A phenylalanine on a surface loop was the most distinctive residue of the site addressed on class B sortase, an enzyme that anchors proteins to the bacterial cell wall. The binder was an 80-residue helical miniprotein. All structures and outcomes were computed, so every change in binding described here was a prediction and never a measurement.

Target sequence: MSTPDEPEYYLRRAFDKTSSQSRTPFVGAGSTIDSDLFIVYGHNMKNNTMFGTLDDYASKAFWEETPPLLFTTTTEYREYEIFAALKTRILYQDEPGYRWYYQAGDLTEKAFNELVSYLSENALYDTGITPSYGEQITILSTCSYQEDNGRFLIAARRIHTDTE

Starting binder: SEEEEEFLAELESSETKEEVKAVMEKAMDFLGFSDEDKEITIETLEHQINNLEDDISEDEALAVMKERAKNFIKIVFAFQ

Modelled complex:
């Protein structure tokens, strides 16, 4: 069995790094890890162990104490600074509303601004950080959270890359 | 894997949006995705492709859809 080129276990601050045979998080369709926005979804929903710490970010004090997210690929070591933590939902098909998950991929300035406004306006607290168009964003989403297709999100902007 | 290669080949031979979606659903079923995760995936891709059709031809949009679906399949199999 070949080794994955882009293993998710390198997203250290957001995921348990242990060598588990359980299902791993996945990157949403329509994007790659080099897109303007990529979204990482939790997997293994029975016990929520892969994303058991994401909702700790509901506390501003926890966020203030946590270093940047680390994301490691075969060629890069990236750092992402969290700028929003929020509760949201996956909407029913005919339900009106903004669908943050549709935005995965490369973004126009208009779409970028709509996304950042949505994330900031719905954030549980003010981080004082607002990404500028041109900065890469990642969103980490729990699997089903609470009732009614709920999700806990943390959104982060890329601030540093060490290339190997 | 042999299964990944079979899904990619089926995807390459797809000629409609519906065929592309069906291959993606088969691959996600093979990998044990929940119904919600399959729905998010398909709806997101379809929405993005429908938006491109305002700016590019249907044939070009289908080609983009197939490319994004191939990338998705490769990524999710790599994480296994």
């Amino acid at each position: 069995m070949s080794t994955p080129d882009e293993p998710e276990y390198y997203l250290r601050r957001a995921f348990d790094k242990t060598s588990s045979q359980s299902r791993t998080p996945f990157v949403g369709a329509g994007s790659t890890i080099d897109s303007d926005l990529f979204i990482v979804y939790g997997h293994n929903m029975k016990n929520n162990t892969m994303f058991g710490t994401l909702d700790d970010y509901a506390s501003k004090a926890f966020w203030e104490e946590t270093p940047p997210l680390l994301f490691t690929t075969t060629t890069e070591y990236r750092e992402y600074e969290i700028f929003a933590a929020l509760k949201t939902r996956i909407l029913y098909q005919d339900e009106p509303g903004y669908r943050w998950y549709y935005q995965a991929g490369d973004l126009t300035e208009k779409a970028f601004n709509e996304l950042v406004s949505y994330l900031s306006e719905n954030a549980l607290y003010d981080t004082g950080i607002t990404p500028s168009y041109g900065e890469q964003i990642t969103i980490l989403s729990t699997c089903s959270y609470q009732e009614d297709n709920g999700r806990f999100l943390i959104a982060a902007r890329r601030i540093h890359t060490d290339t190997e | 894997s042999e299964e990944e290669e079979e899904f990619l080949a089926e995807l390459e031979s797809s000629e409609t949006k519906e065929e592309v979606k069906a291959v993606m659903e088969k691959a996600m079923d093979f990998l044990g995705f929940s119904d919600e995760d399959k729905e998010i995936t398909i709806e997101t891709l379809e929405h993005q492709i429908n938006n491109l059709e305002d700016d590019i031809s249907e044939d070009e949009a289908l080609a983009v859809m197939k490319e994004r679906a191939k990338n998705f399949i490769k990524i999710v199999f790599a994480f296994q």

That phenylalanine, target F26, lay against binder F33, D37 and F79. The binder's third helix ran past target I90, R151, Y101 and Y102, while its fourth followed the target loop from T24 to A29. Each round made one or more replacements in the current lead, initially the starting binder, and was compared with that lead.

Round 1 combined D37→I, H47→F and Q48→W in the third helix and was far inferior by the score. Binder D37 had formed a salt bridge with target R151, H47 had rested on target Y102, and Q48 had hydrogen-bonded to the backbone of target Y102 and A104. The variant could not be placed reliably on the target. Exchanging so much polar chemistry for hydrophobic bulk may have been the cause, but no single replacement could be blamed.

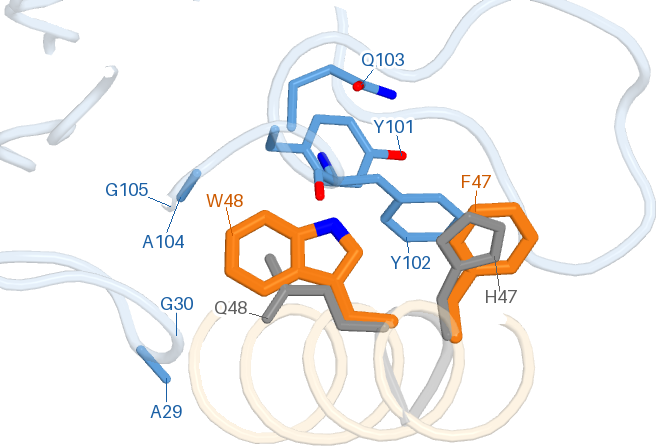
Q48→W and H47→F, laid onto the earlier design's pose near target Y102 and A104, with old side chains gray, new ones orange and target residues blue. These views use one predicted model apiece and draw its polar contacts as dashes; only those that persist from model to model count as bonds in the text.

In round 2, F33→L in the loop before the third helix and F79→L in the fourth gave a far superior score, and the variant became the current lead. Binder F33 had touched target F26 and H43, while F79 had spread over target P7, E8, P25 and F26 and made a backbone hydrogen bond to T24. Both leucines packed against F26 alone. Fewer contacts did not explain the gain, although smaller side chains may have let the binder settle more comfortably around that ring.

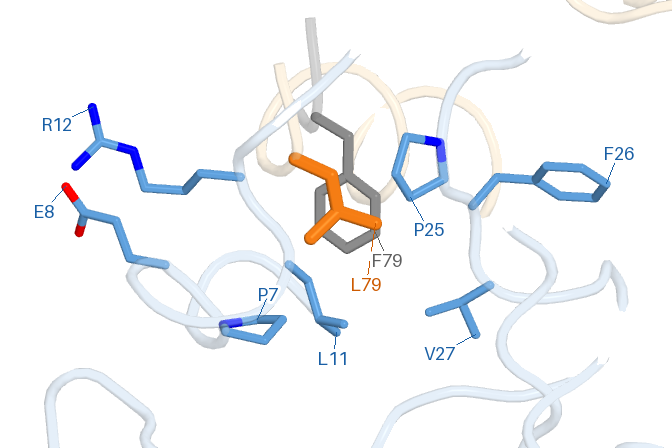
F79→L beside target P7, E8, P25 and F26.

Round 3 brought L33→R together with E67→K and F72→W in the fourth helix, and the result was far inferior. Binder L33 and F72 had both lain against target F26, with F72 also reaching A29, whereas E67 had no persistent partner. No dependable binding arrangement emerged. A charge and a larger ring around F26 were plausible, though unseparated, causes.

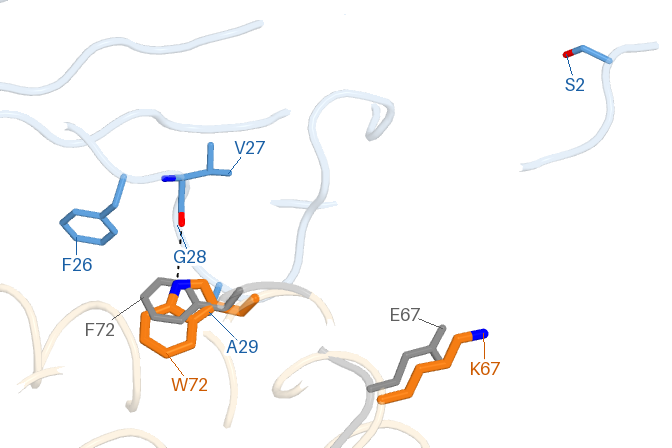
F72→W and E67→K, with target F26, V27, G28 and A29.

H47→Y, alone in round 4, was superior by the score and was carried forward. Like the histidine, the tyrosine packed against target Y102, and its larger ring probably made a better aromatic partner. Nearby, binder Q48 gained a hydrogen bond to the backbone of target A29.

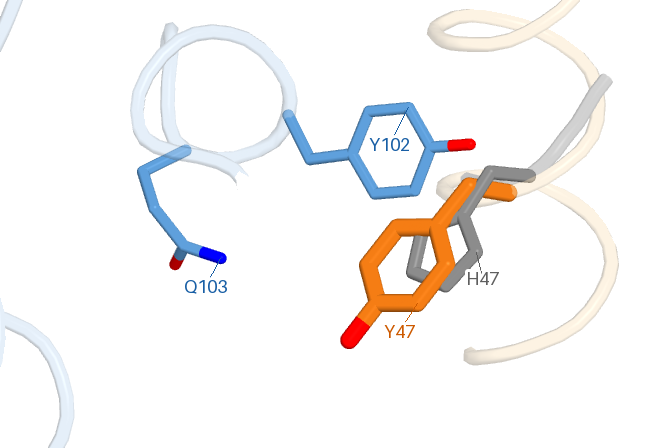
H47→Y beside target Y102 and Q103.

With E36→D in the third helix, round 5 was level with the current lead and was not kept. The glutamate had touched target I90 and N149, hydrogen-bonded to S144 and paired with R151. The shorter aspartate only grazed N149 and R151. Either that polar network contributed little, or a new hydrogen bond from binder E43 to target Y102 offset its loss.

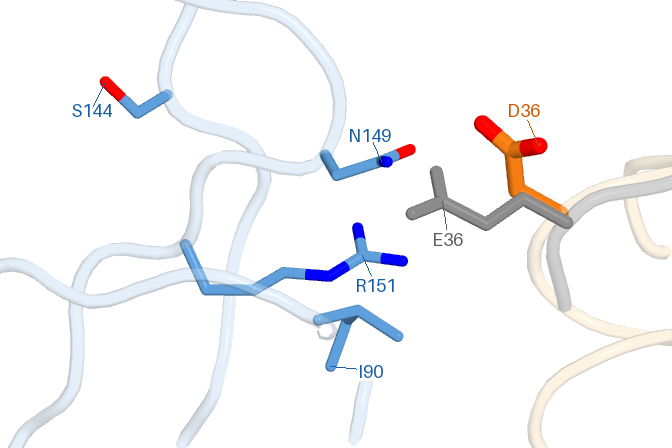
E36→D among target I90, S144, N149 and R151.

Round 6 paired L33→V with E43→L in the third helix and scored as far inferior. The valine kept target F26 but lost T24, which L33 had by then reached. Binder E43 had packed on target Y102, which the leucine merely brushed. Binder Q48 also lost its bonds to the backbone of target A29 and Y102, suggesting a wider shift that either replacement could have caused.

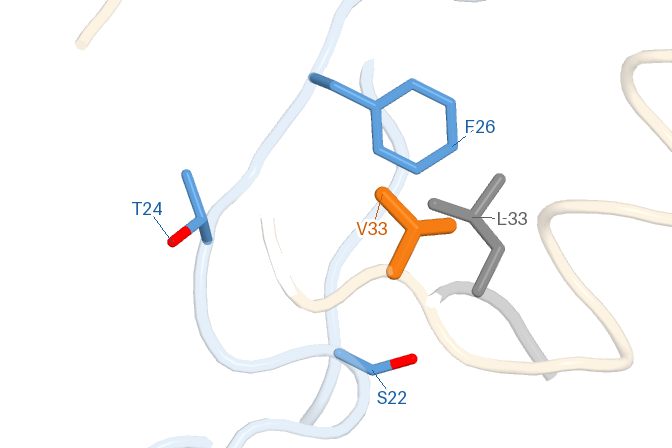
L33→V near target S22, T24 and F26.

A far inferior score also followed T44→I, in the third helix, in round 7. The threonine had packed against target Y102, whereas the isoleucine met Y101 instead, and binder Q48 again lost its bonds to target A29 and Y102. The longer side chain may have nudged the helix out of position.

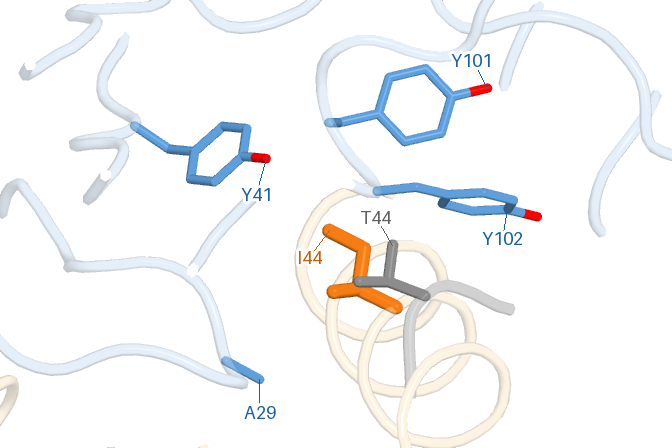
T44→I beside target Y101 and Y102.

Round 8 tested T41→A in the same helix, which proved far inferior. The threonine had only skimmed target F26 and A29; the alanine skimmed just A29, and the bond from binder Q48 to target A29 disappeared. These small changes hardly accounted for so large a penalty, though the threonine may have filled space that supported its neighbors.

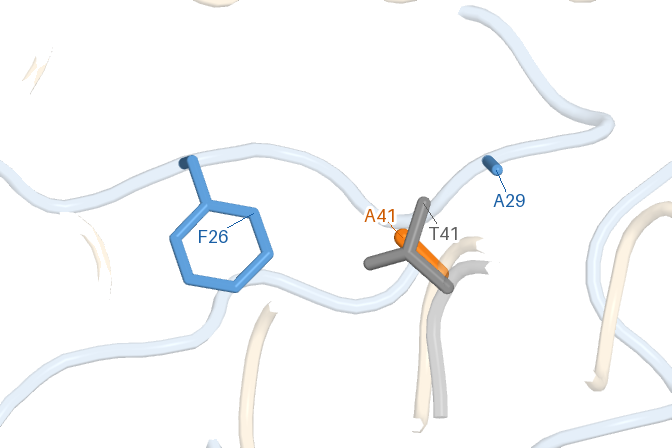
T41→A near target F26 and A29.

Q80→M, at the binder's C-terminus, made round 9 inferior by the score. A backbone hydrogen bond to target R12 gave way to packing against T24, and binder Q48 lost its bond to target A29. The hydrophobic methionine may have drawn the terminus into a less favorable position.

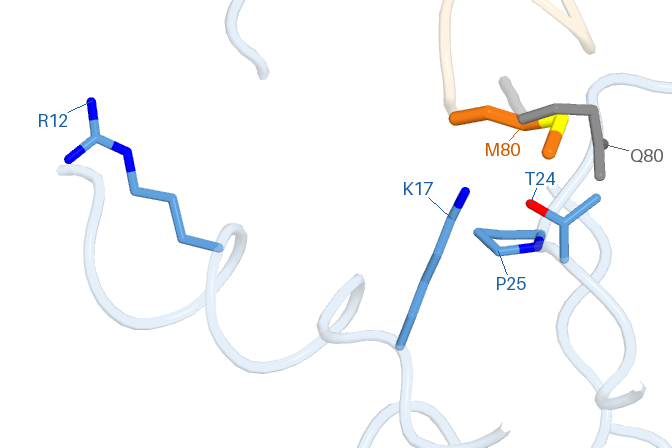
Q80→M between target R12 and T24.

Round 10 joined T44→V and Q48→K in the third helix with V76→N in the fourth; this variant was superior and became the current lead. Valine, close to threonine in size, touched both target Y101 and Y102, where isoleucine had given up Y102. The lysine kept the bonds to the backbone carbonyls of target Y102 and A104, natural partners for its amino group, while losing the one to A29, which was evidently dispensable. The asparagine stayed against target F26 and added a hydrogen bond to the V27 backbone, something the old valine side chain could not do. Binder E43 also bonded to target Y102, and binder N71 reached target T32. The credit could not be divided among the replacements.

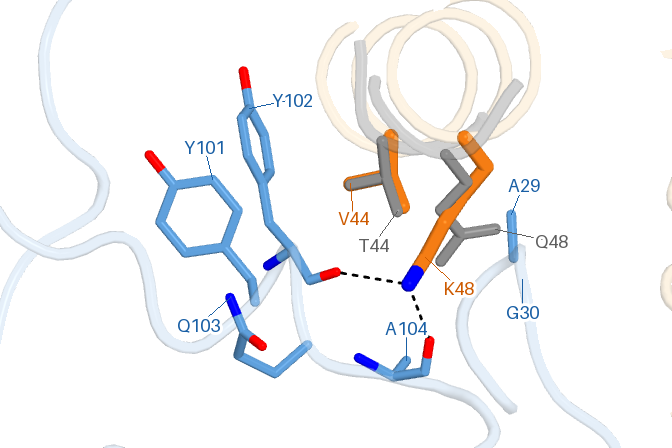
Q48→K and T44→V near target Y101, Y102 and A104.

N76→F and L79→V, in round 11, were together far inferior. The phenylalanine still packed on target F26 but could not make the bond to V27. Binder L79 had lightly touched target P25, F26 and V27, and the valine held no lasting contact. Binder N71 also left target T32, so the fourth helix seemed to have loosened its hold on the loop.

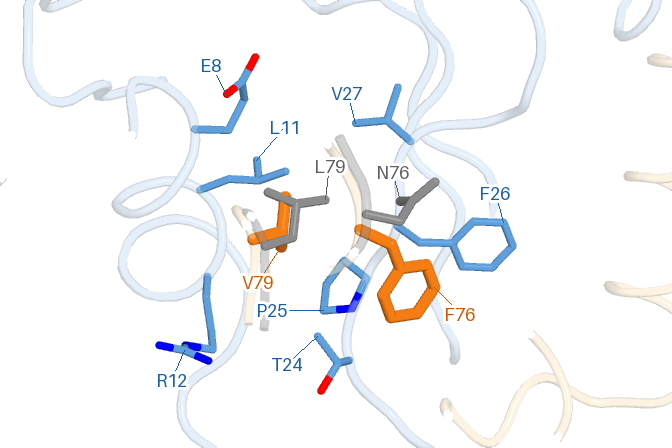
L79→V and N76→F along target P25, F26 and V27.

The score was essentially unchanged by L79→I in round 12, and leucine stayed. Both isomers made the same glancing contact with target P25, F26 and V27, suggesting that the exact branching mattered little there.

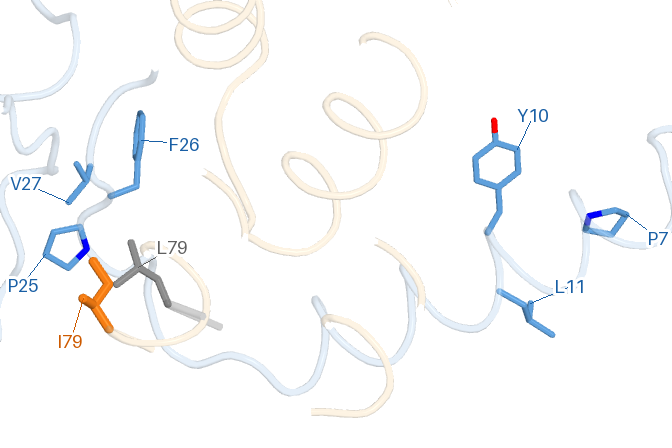
L79→I beside target P25, F26 and V27.

Round 13, with E43→L and N76→V, was far inferior by the score. The leucine still packed on target Y102 and the valine on target F26, but the hydrogen bonds to Y102 and the V27 backbone were gone, as was the contact of binder N71 with target T32. Added packing from binder I40 and L79 did not compensate. Each position had now featured in two poor variants, which implicated these polar side chains without isolating either.

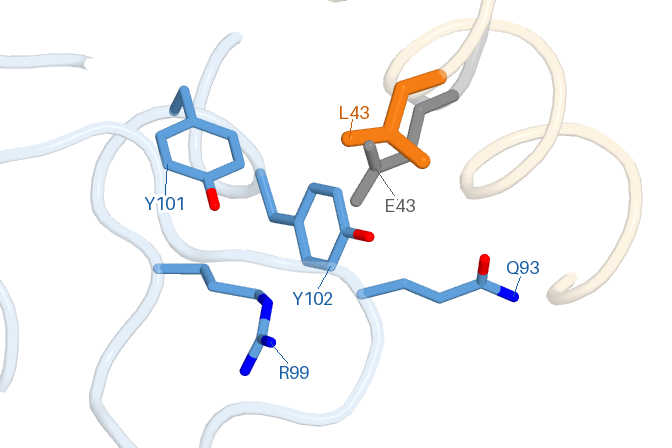
E43→L near target Q93, Y101 and Y102.

For round 14, I40→L in the third helix accompanied R68→I in the fourth, and the superior result became the current lead. Binder I40 had packed only on target I90 in the preceding lead, whereas leucine reached Y41, I90 and Y101, apparently a better fit to that hydrophobic patch. Position 68 remained marginal, the arginine brushing target G30 and the isoleucine A29 and G30. The backbones of binder L79 and Q80 gained hydrogen bonds to target R12. Neither replacement was tested alone.

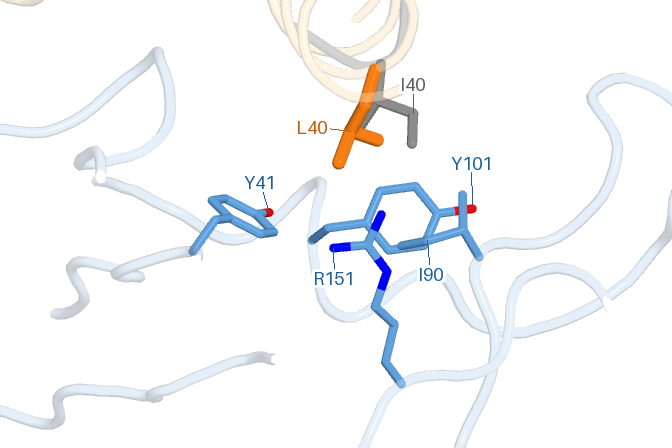
I40→L against target Y41, I90 and Y101.

Round 15 combined L40→F, A78→L in the fourth helix and Q80→S, and came out even with the current lead, which was retained. The phenylalanine covered the same target Y41, I90 and Y101. Position 78 traded a faint contact with target E8 for faint ones with I33 and T73, and the serine lost the bond to target R12. Binder E43 left target Y102, while binder L31 and K48 gained contacts with target T24 and G30, respectively, so gains and losses may have canceled.

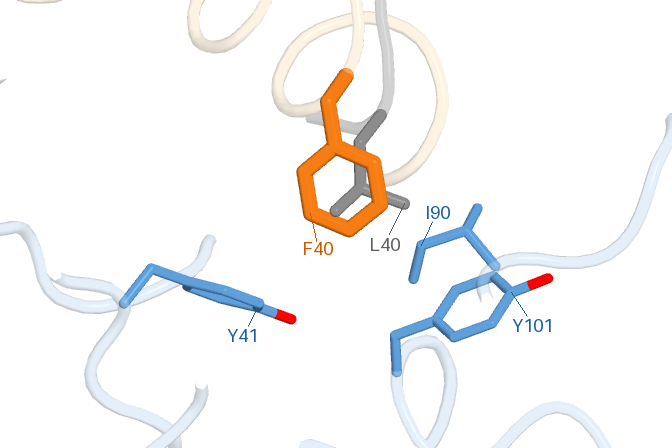
L40→F against target Y41, I90 and Y101.

E6→A in the first helix and D37→E left the score about the same in round 16 and were not adopted. Position 6 lay away from the interface in both forms. Binder D37 had packed on target F26 and hydrogen-bonded to H43; the glutamate kept only the packing, and binder L79 lost its bond to target R12, with no evident cost.

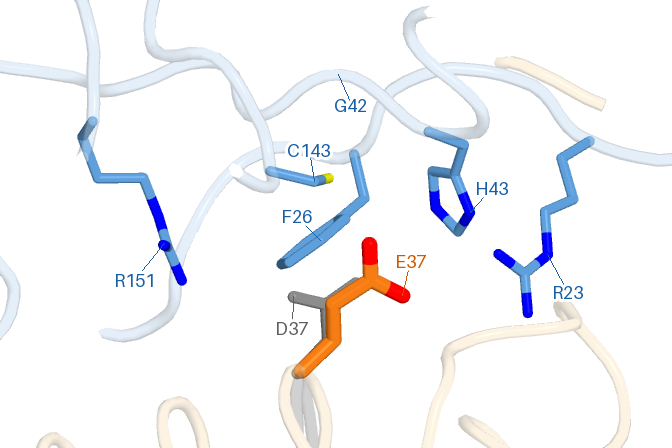
D37→E near target F26, H43 and R151.

Round 17 introduced G32→S, in the loop before the third helix, and Q80→R, with no appreciable change in score or change of lead. Binder G32 had grazed target R23 and Q80 had bonded to target R12, but neither new residue held a contact. The terminal bond thus appeared expendable, and its loss alone was unlikely to explain the result of Q80→M.

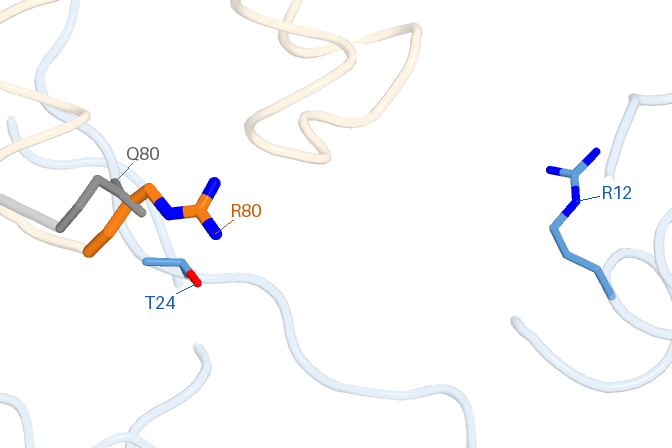
Q80→R near target R12 and T24.

In round 18, the loop replacement S14→A with D37→E was comparable by the score and was set aside. Position 14 made no regular contact before or after. This time the glutamate kept both the packing on target F26 and the bond to H43, while binder L79 and Q80 lost their bonds to target R12. Either acidic residue seemed acceptable at position 37.

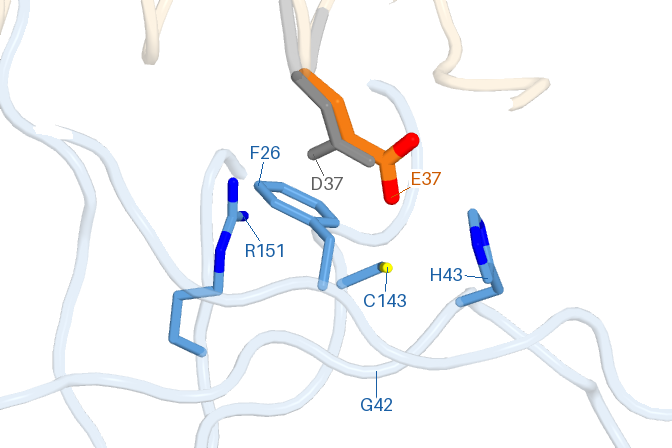
D37→E beside target F26 and H43.

The best design overall was that of round 14, carrying F33→L, I40→L, T44→V, H47→Y, Q48→K, R68→I, V76→N and F79→L. It was far superior to the starting binder by the score, and its interface was predicted with confidence.

Final binder: SEEEEEFLAELESSETKEEVKAVMEKAMDFLGLSDEDKELTIEVLEYKINNLEDDISEDEALAVMKEIAKNFIKINFALQ

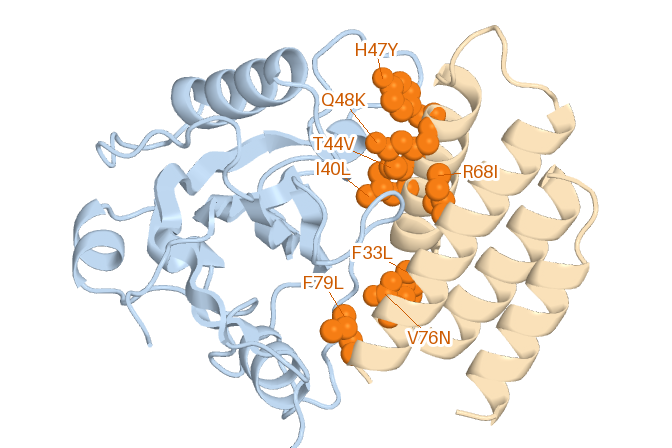
The whole final complex, with the target pale blue, the binder pale orange and side chains that differ from the start as orange spheres.

The predictions favored a binder that gripped both target F26 and target Y102. Around F26 and its loop, they favored leucine at binder position 33, an acid at 37 within reach of target H43, the existing T41, F72 and I75, an asparagine at 76 able to bond to the target V27 backbone, and leucine or isoleucine at 79. Around Y102, they favored glutamate at binder position 43, a compact valine at 44, tyrosine at 47 and a hydrogen-bond donor such as lysine at 48. Between these regions, leucine or phenylalanine at binder position 40 suited target Y41, I90 and Y101. Many of these preferences rested on combined replacements, and the contacts at the C-terminus and at position 36 appeared less important.

The predictions disfavored isoleucine at binder position 44, alanine at 41 and methionine at 80, each tested alone. Less certainly, they disfavored arginine or valine at 33, tryptophan at 72, valine at 79, and hydrophobic side chains in place of the polar ones at 37, 43, 48 and 76.